# Reshaping a nanobody against translation initiation factor IF-1

The target was translation initiation factor IF-1: MAKEEVLEFPGVVTELLPNATFRVKLENEHEIIAHTAGRMRKNRIRVLAGDKVLVEMTPYDLTKGRITYRFK

The starting nanobody, numbered sequentially along its chain: QVQLQESGGGLVQPGGSLRLSCAASGFTFSSYIMSWVRQAPEKGLEWVSTIFKSGKYTYYKDSVKGRFTVSRDNAKNTLYLQMNSLKPEDAAQYYCARHGDIGDDGHGEGIDLRGQGTQVTVSS

Predicted starting complex, target first:
């Protein structure tokens, strides 16, 4: 029930990786490996290199993120 | 030897201020994202603040936003936390934490180095 802090960062997908994961360069100079959120996969939202995305991360592990939105 | 050493804790009254320091040695400090985390007795570890490699991007837990300021001096290999308007709920052991970087295959670990901590006590 405690609300976990999450950090959100805009970024650009730089590389598609195996198993529906993505390398993303964030606006804050950080690069991470991210996967799409389940809701995006259910809605068949495809993410390609060059796409601008919003990435959600826990402040306890800044090496992995979850893509929650693709900007048009 | 890879090491983080915190200092600057102490006893203050509510509303008081402290400045914590964290000296880093044995690694390239400017290449790592750093955080402050804290732990009160019988509680889990709680994130407080994060500062990215250049020092330009800073992030705070909501309850400390506006009161705490994280900064770093990459030339001196030192991380700082200025704590103002301290409250009893801020009392904790404060740790300087280094975030591991990601490998090429995506295998990384979160916080991979932490110091021994410095105690902050707030009492009326």
């Amino acid at each position: 029930m405690a609300k976990e802090e999450v950090l959100e960062f805009p970024g650009v997908v730089t590389e598609l990786l195996p198993n529906a994961t993505f390398r993303v360069k964030l606006e804050n100079e950080h690069e991470i490996i991210a996967h799409t959120a389940g809701r995006m996969r259910k809605n068949r939202i495809r993410v390609l290199a060059g796409d601008k995305v919003l990435v959600e991360m826990t402040p306890y592990d800044l090496t992995k993120g979850r893509i929650t939105y693709r900007f048009k | 030897q890879v090491q983080l050493q915190e200092s600057g804790g102490g006893l203050v009254q509510p509303g008081g201020s402290l400045r914590l320091s964290c000296a880093a040695s044995g690694f390239t400090f400017s290449s790592y994202i750093m955080s402050w985390v804290r732990q009160a007795p019988e509680k889990g570890l709680e994130w407080v603040s994060t500062i990215f490699k250049s020092g330009k991007y800073t992030y705070y837990k909501d309850s400390v936003k506006g009161r705490f300021t994280v900064s770093r001096d990459n030339a001196k290999n030192t991380l700082y936390l200025q704590m103002n308007s301290l409250k009893p709920e801020d009392a904790a052991q404060y740790y300087c934490a280094r975030h591991g970087d990601i490998g090429d295959d995506g295998h990384g670990e979160g916080i991979d180095l932490r110091g021994q901590g410095t105690q902050v006590t707030v009492s009326s």

All structures here were predicted, and every verdict on binding was computed from them rather than measured.

## CDR2 and the target's acidic edge

Binding was evaluated for S54->K, which was predicted neither to help nor to hurt. In the binder's CDR2, S54 had hydrogen-bonded to target E29, and lysine made a salt bridge with the same glutamate. Trading one polar contact for another probably added little, and the starting design remained the running best.

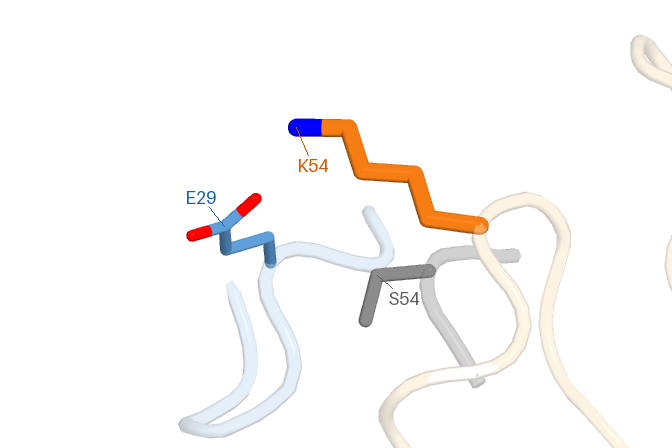
S54->K beside target E29, with the old side chain in gray, the new one in orange and target residues in blue. The close-ups each come from a single predicted structure, whose polar contacts are dashed; some don't hold up in repeat predictions, and the text doesn't count them.

Swapping in Y57->R left the nanobody with about the same predicted binding as the running best. The CDR2 tyrosine had hydrogen-bonded to the backbone of target E27 and rested against target N28 and E29. Arginine instead lay against target E27 and formed a salt bridge with it. Binder I102 also reached target E31 while binder F52 left target H30, so gains and losses may have cancelled.

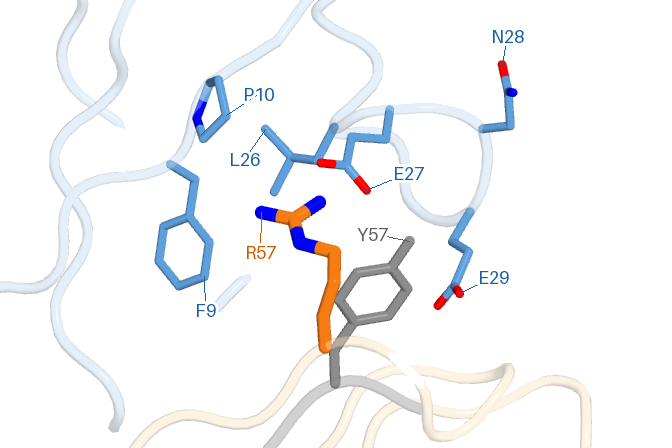
Y57->R with target F9, E27, N28 and E29.

## The CDRs and the target's Y60 to T63 loop

With I111->V applied, predicted binding to the target was reduced. Binder I111, in CDR3, had only grazed target Y60, yet the valine mutant could not be placed reliably on the target. So faint a contact did not explain the loss, although the longer side chain may have supported the shape of CDR3.

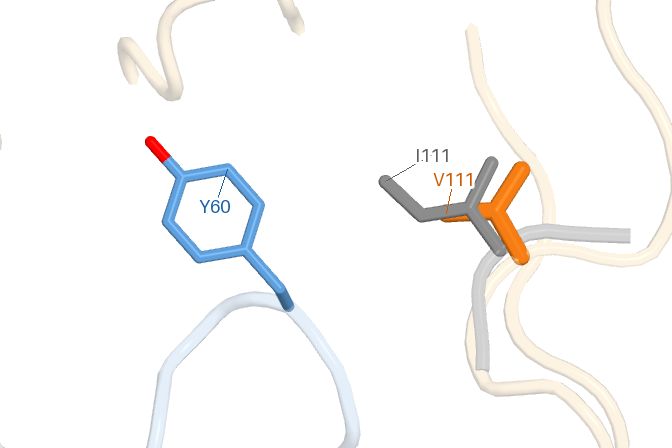
I111->V near target Y60.

I'd call F52->S + Y57->S + D101->H neutral for predicted binding. Binder F52 had packed against target F9, N28 and H30, whereas serine only brushed that asparagine. Binder S57 held no lasting contact, and position 101 in CDR3 exchanged a faint touch on target T63 for one on target H30. New packing of binder K53 on target H30 and binder I102 on target E31 may have offset the loss of two aromatic rings. None of these substitutions was kept.

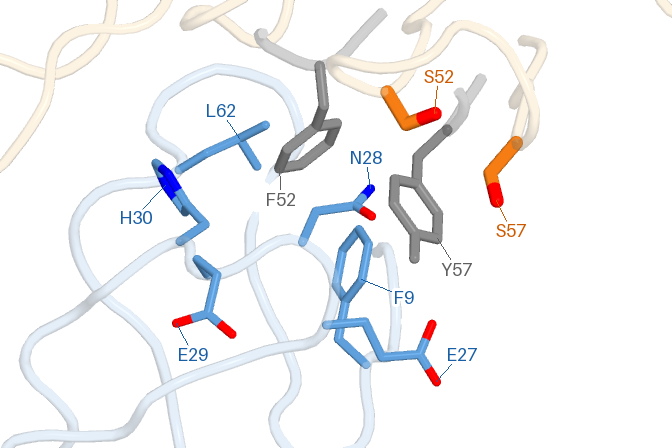
F52->S + Y57->S among target F9, E27, N28, E29, H30 and L62.

When I33->W + F52->Q + G110->W was made, the nanobody was predicted to bind far worse. Binder I33, in CDR1, had sat against target H30 and L62, next to the patch covered by binder F52, while G110 in CDR3 had skimmed target Y60 and D61. The mutant had no dependable binding arrangement. Two bulky tryptophans could have crowded the interface, but the blame could not be assigned to any one substitution.

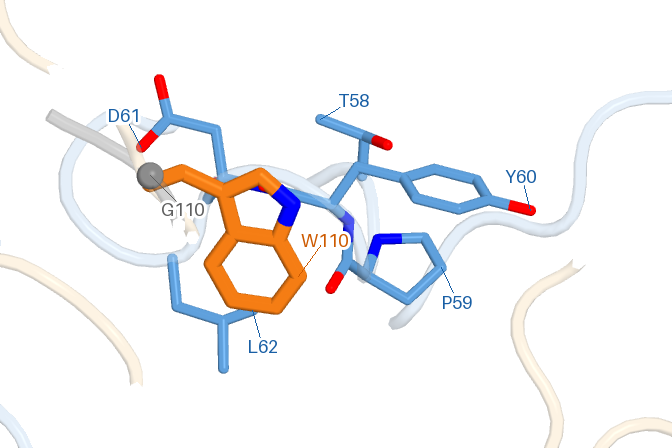
G110->W near target T58 through L62, with the mutant laid onto the earlier design's pose.

It would seem that D101->T + G103->N + D104->N left predicted affinity higher. In CDR3, T101 touched target T63 as lightly as the aspartate had, and binder positions 103 and 104 made no consistent contact before or after. The contacts therefore offered no explanation. Removing two negative charges may have suited this acidic face of the target, or the loop's preferred shape may have changed. All three substitutions entered the running best.

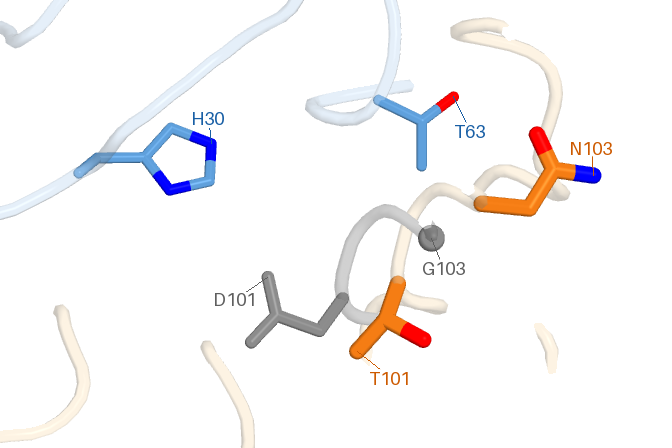
D101->T + G103->N with target H30 and T63.

## Around target H30, D61 and L62

Evaluation of I33->P showed that it helped predicted binding, and it was carried forward. Proline packed against target H30 and L62 just as isoleucine had, so the visible changes lay in CDR2. Binder K53 and S54 gained backbone hydrogen bonds with target E29, and the lysine also packed against it, while binder Y59 lost its hydrogen bond to target N28. A compact, rigid residue in CDR1 may have let the neighbouring loop settle closer.

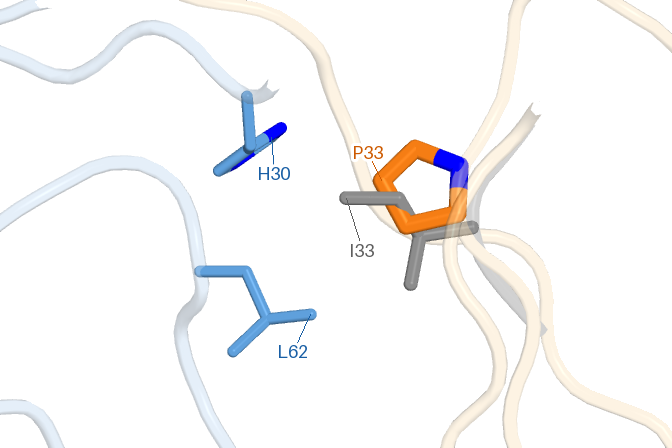
I33->P beside target H30 and L62.

Swapping in F52->N produced a far weaker binder in the prediction. The phenyl ring had spanned target F9, N28, H30 and L62, while asparagine offered only a hydrogen bond to the backbone of target N28. Binder P33 also lost target L62, and binder K53 lost its hold on target E29. A polar bond apparently could not replace broad packing here. Serine had been tolerated at this position in an earlier triple mutant, so the need for the ring probably depended on its surroundings.

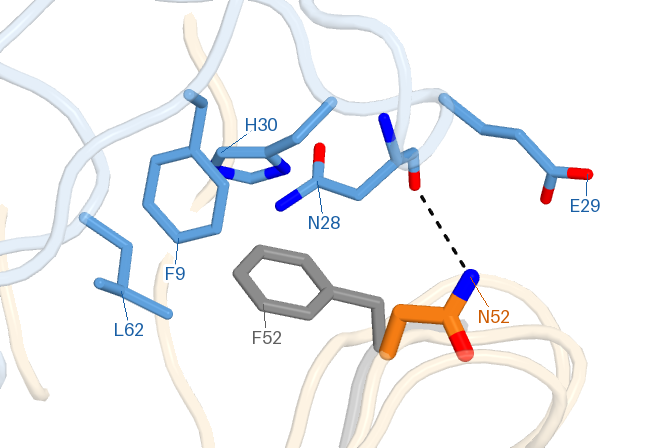
F52->N among target F9, N28, E29, H30 and L62.

With P33->N in place, binding was expected to weaken. Asparagine hydrogen-bonded to target H30 but gave up proline's packing on target H30 and L62. Binder Y59 recovered its bond to target N28, but binder K53 came away from target E29, as did binder I102 from target E31. This partly reversed the changes seen with proline, suggesting that a snug nonpolar fit mattered more here than a hydrogen bond.

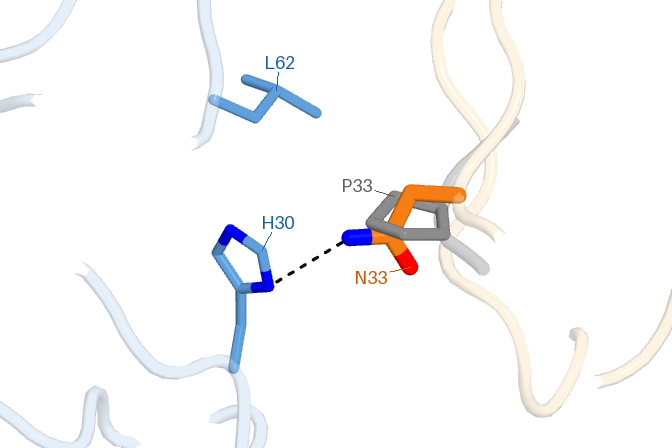
P33->N with target H30 and L62.

I'd call P33->Y a loser for predicted binding, and by a wide margin. Tyrosine kept the packing on target H30 and L62 and added a hydrogen bond to the histidine, which looked attractive locally. However, binder F52 lost target F9, and target E29 lost both its packing with binder K53 and a hydrogen bond from binder S54. The large ring plausibly made its own contacts at the expense of CDR2.

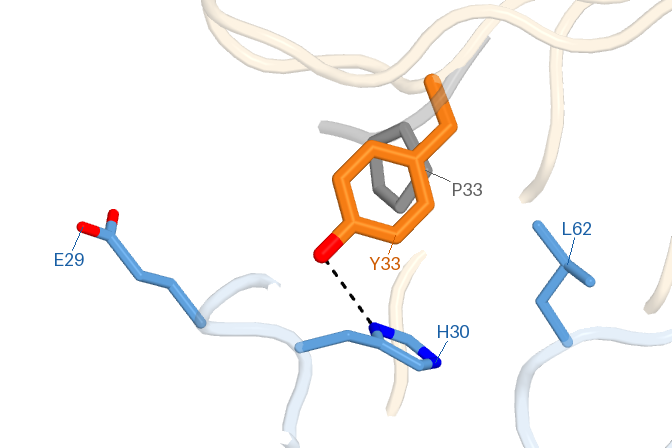
P33->Y beside target E29, H30 and L62.

Once P33->L + Y57->H + Y59->H was made, the nanobody was modelled as binding worse. Leucine still met target H30 and L62. Binder position 57 shifted from target N28 and E29 to target E27, and binder H59 touched target L7 as well as F9. Meanwhile the unchanged binder F52 lost target N28, H30 and L62. That loss was a plausible cause, though it could not be traced to a single substitution.

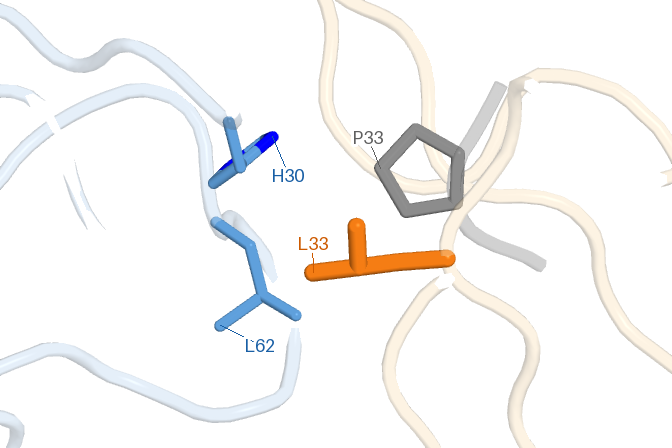
P33->L next to target H30 and L62.

It appeared that G110->K left computed affinity lower. The CDR3 glycine had lain at the fringe of target Y60 and D61, and lysine packed against that aspartate without forming a salt bridge. Binder I102 gained target T63, and binder N104 made a backbone hydrogen bond with target R23. These added contacts did not account for the decline. The loop may have needed glycine's small size or backbone freedom, which would also fit the earlier mutant containing G110->W.

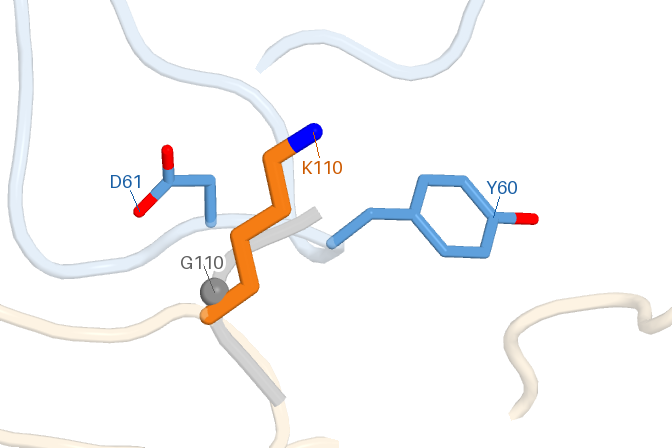
G110->K beside target Y60 and D61.

## CDR2 and target L7, F9 and N28

Binding was assessed for Y59->S, which was predicted to help and joined the running best. The CDR2 tyrosine had leaned on target F9, whereas serine lay against target L7. Binder I102 gained target T63, although binder P33 lost target H30 and binder K53 and S54 lost their backbone bonds with target E29. Those bonds were evidently dispensable in this mutant. The smaller side chain may have allowed the nanobody to seat more comfortably against the target's hydrophobic strand.

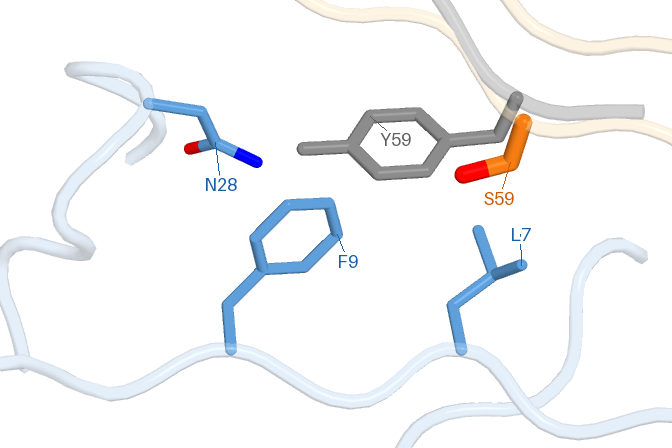
Y59->S with target L7, F9 and N28.

With Y57->N swapped in, the nanobody ended up a much weaker predicted binder. Tyrosine had covered target E27 and N28 and bonded to the glutamate's backbone, while asparagine retained only target N28. Target L7 passed from binder S59 to binder T50 and F52, and binder G108 gained a backbone bond with target K64. Reach toward target E27 may have mattered, as the tolerated arginine had preserved it. Serine had also been tolerated, though, in an earlier combination, so this was no general rule.

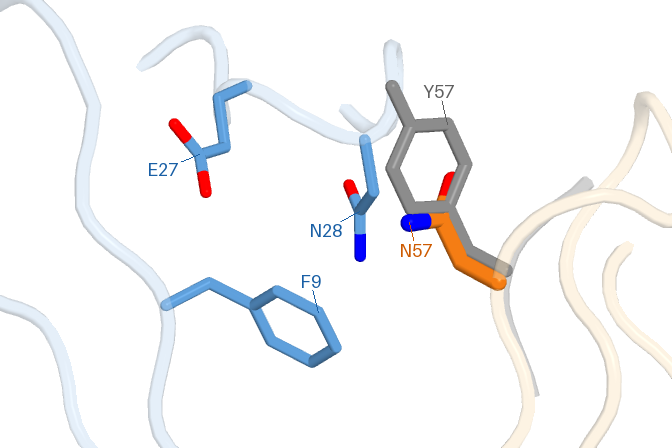
Y57->N near target F9, E27 and N28.

With S59->V applied, modelled binding was maintained, and serine stayed in the running best. Valine touched target F9 in addition to L7, while binder I102 lost contact with target R23. The extra hydrophobic contact brought no clear benefit. Since serine and valine performed alike, small size seemed more important than polarity at binder position 59.

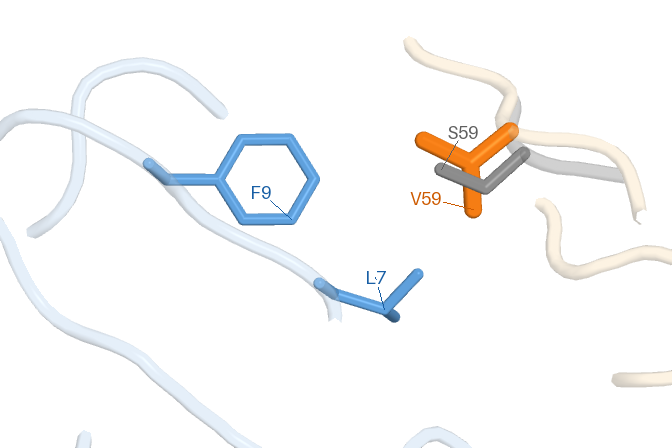
S59->V beside target L7 and F9.

## CDR3 and target E31 and T63

I'd call G100->A a winner for predicted binding, and it became part of the running best. The CDR3 glycine had just reached target T63, and alanine lightly touched both target L62 and T63. Next door, binder T101 began packing on target H30, while binder T50 and F52 took over target L7 from binder S59. Because alanine restricts the backbone more than glycine does, it may have helped by steadying the loop.

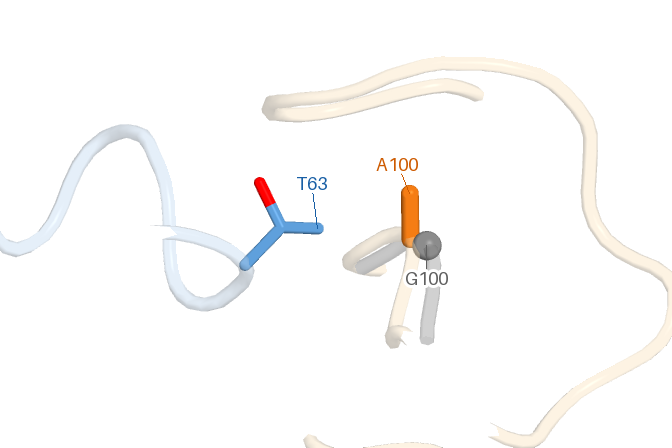
G100->A near target T63.

When N103->Y was made, the nanobody was expected to bind about equally well, and asparagine was retained. By this stage binder N103 both packed against and hydrogen-bonded to target E31, and tyrosine did the same. Binder S54 and Y57 gained contacts with target E29, while binder T50 and F52 lost target L7. Either side chain apparently met the glutamate's need for a hydrogen-bond partner.

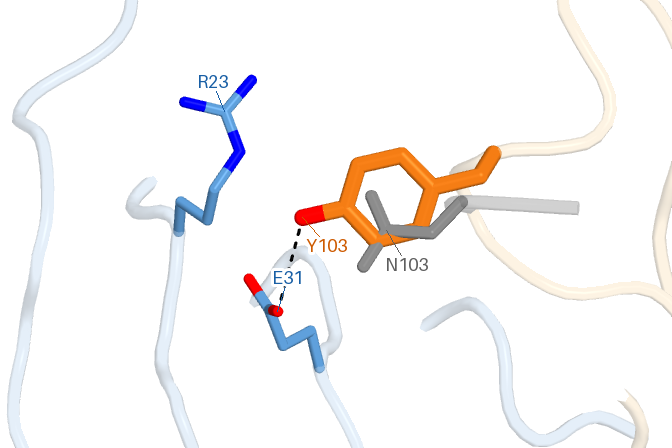
N103->Y with target R23 and E31.

## CDR2 and CDR1 near target E29 and P59

It would seem that K53->E lowered predicted affinity. The CDR2 lysine had been in only marginal contact with target E29. Glutamate hydrogen-bonded to target H30, and binder P33 regained its packing on that histidine. Despite these gains, replacing a positive charge with a negative one near target E29 probably introduced repulsion that outweighed them.

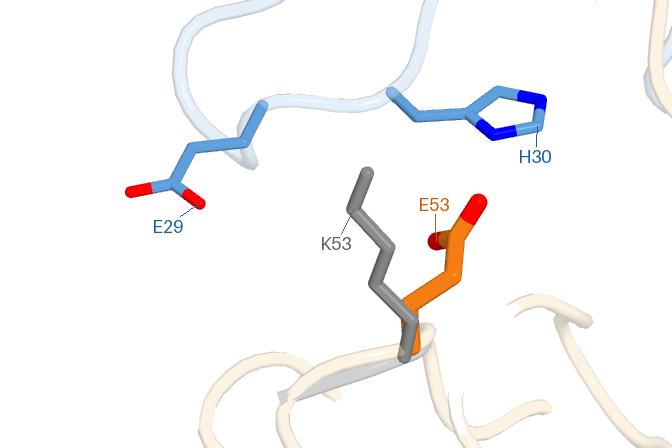
K53->E beside target E29 and H30.

Binding was evaluated for S35->D, which hurt it in the prediction. At this CDR1 position, both serine and aspartate only grazed target P59. Binder H99 gained a hydrogen bond to that proline's backbone, while binder F52 lost target L7. The lost packing, or the cost of stripping water from a charged group near a nonpolar residue, may have been responsible.

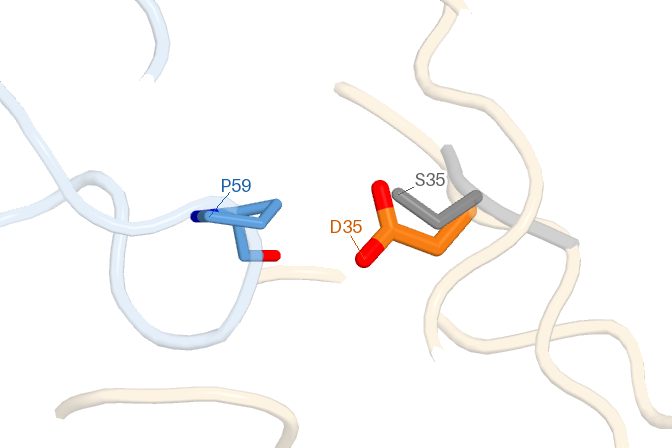
S35->D near target P59.

## The whole interface

The best design overall carried I33->P + Y59->S + G100->A + D101->T + G103->N + D104->N. It was predicted to bind far better than the starting nanobody, and its interface was modelled with confidence.

Its sequence was: QVQLQESGGGLVQPGGSLRLSCAASGFTFSSYPMSWVRQAPEKGLEWVSTIFKSGKYTSYKDSVKGRFTVSRDNAKNTLYLQMNSLKPEDAAQYYCARHATINNDGHGEGIDLRGQGTQVTVSS

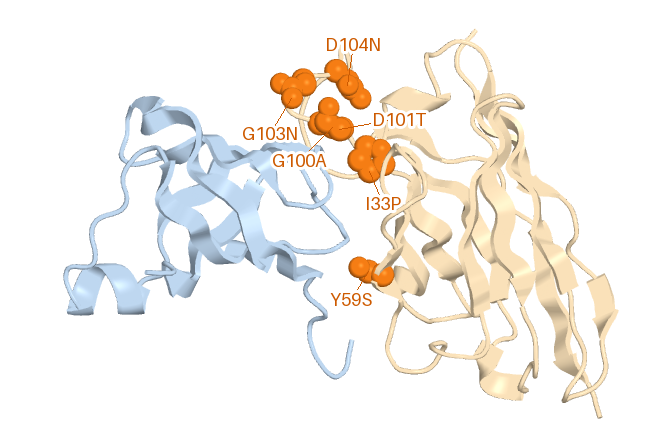
The final complex, with the target in pale blue, the binder in pale orange and the side chains that differ from the start as orange spheres.

The predictions favored an aromatic and nonpolar centre. Binder W47, in the framework, covered target E5, L7, P59 and Y60, while binder F52 spanned target L7, F9, N28, H30 and L62. Binder H99 rested on target Y60 and L62, and binder I102 on target E31, I32, I33 and T63. Of these four binder positions only 52 was varied, so the case for the others rested on contacts alone.

Polar contacts surrounded this centre. Binder Y57 reached the backbone of target E27, and binder position 103 bonded to target E31 as either asparagine or tyrosine. Binder G110 made a backbone bond with target D61. Binder K61 and E109, both untested, formed salt bridges with target E5 and K64 respectively, although the binder's glutamate also lay near the like-charged target D61.

In the binder's supporting positions, the predictions favored compact residues: proline at 33, serine or valine at 59, alanine at 100 and glycine at 110, along with a CDR3 carrying T101, N103 and N104 together. They disfavored new acidic residues at 35 and 53, bulky or polar replacements at 33, asparagine in place of the rings at 52 and 57, lysine at 110 and shortening of I111. An added hydrogen bond was a poor guide to predicted binding when packing elsewhere was lost with it.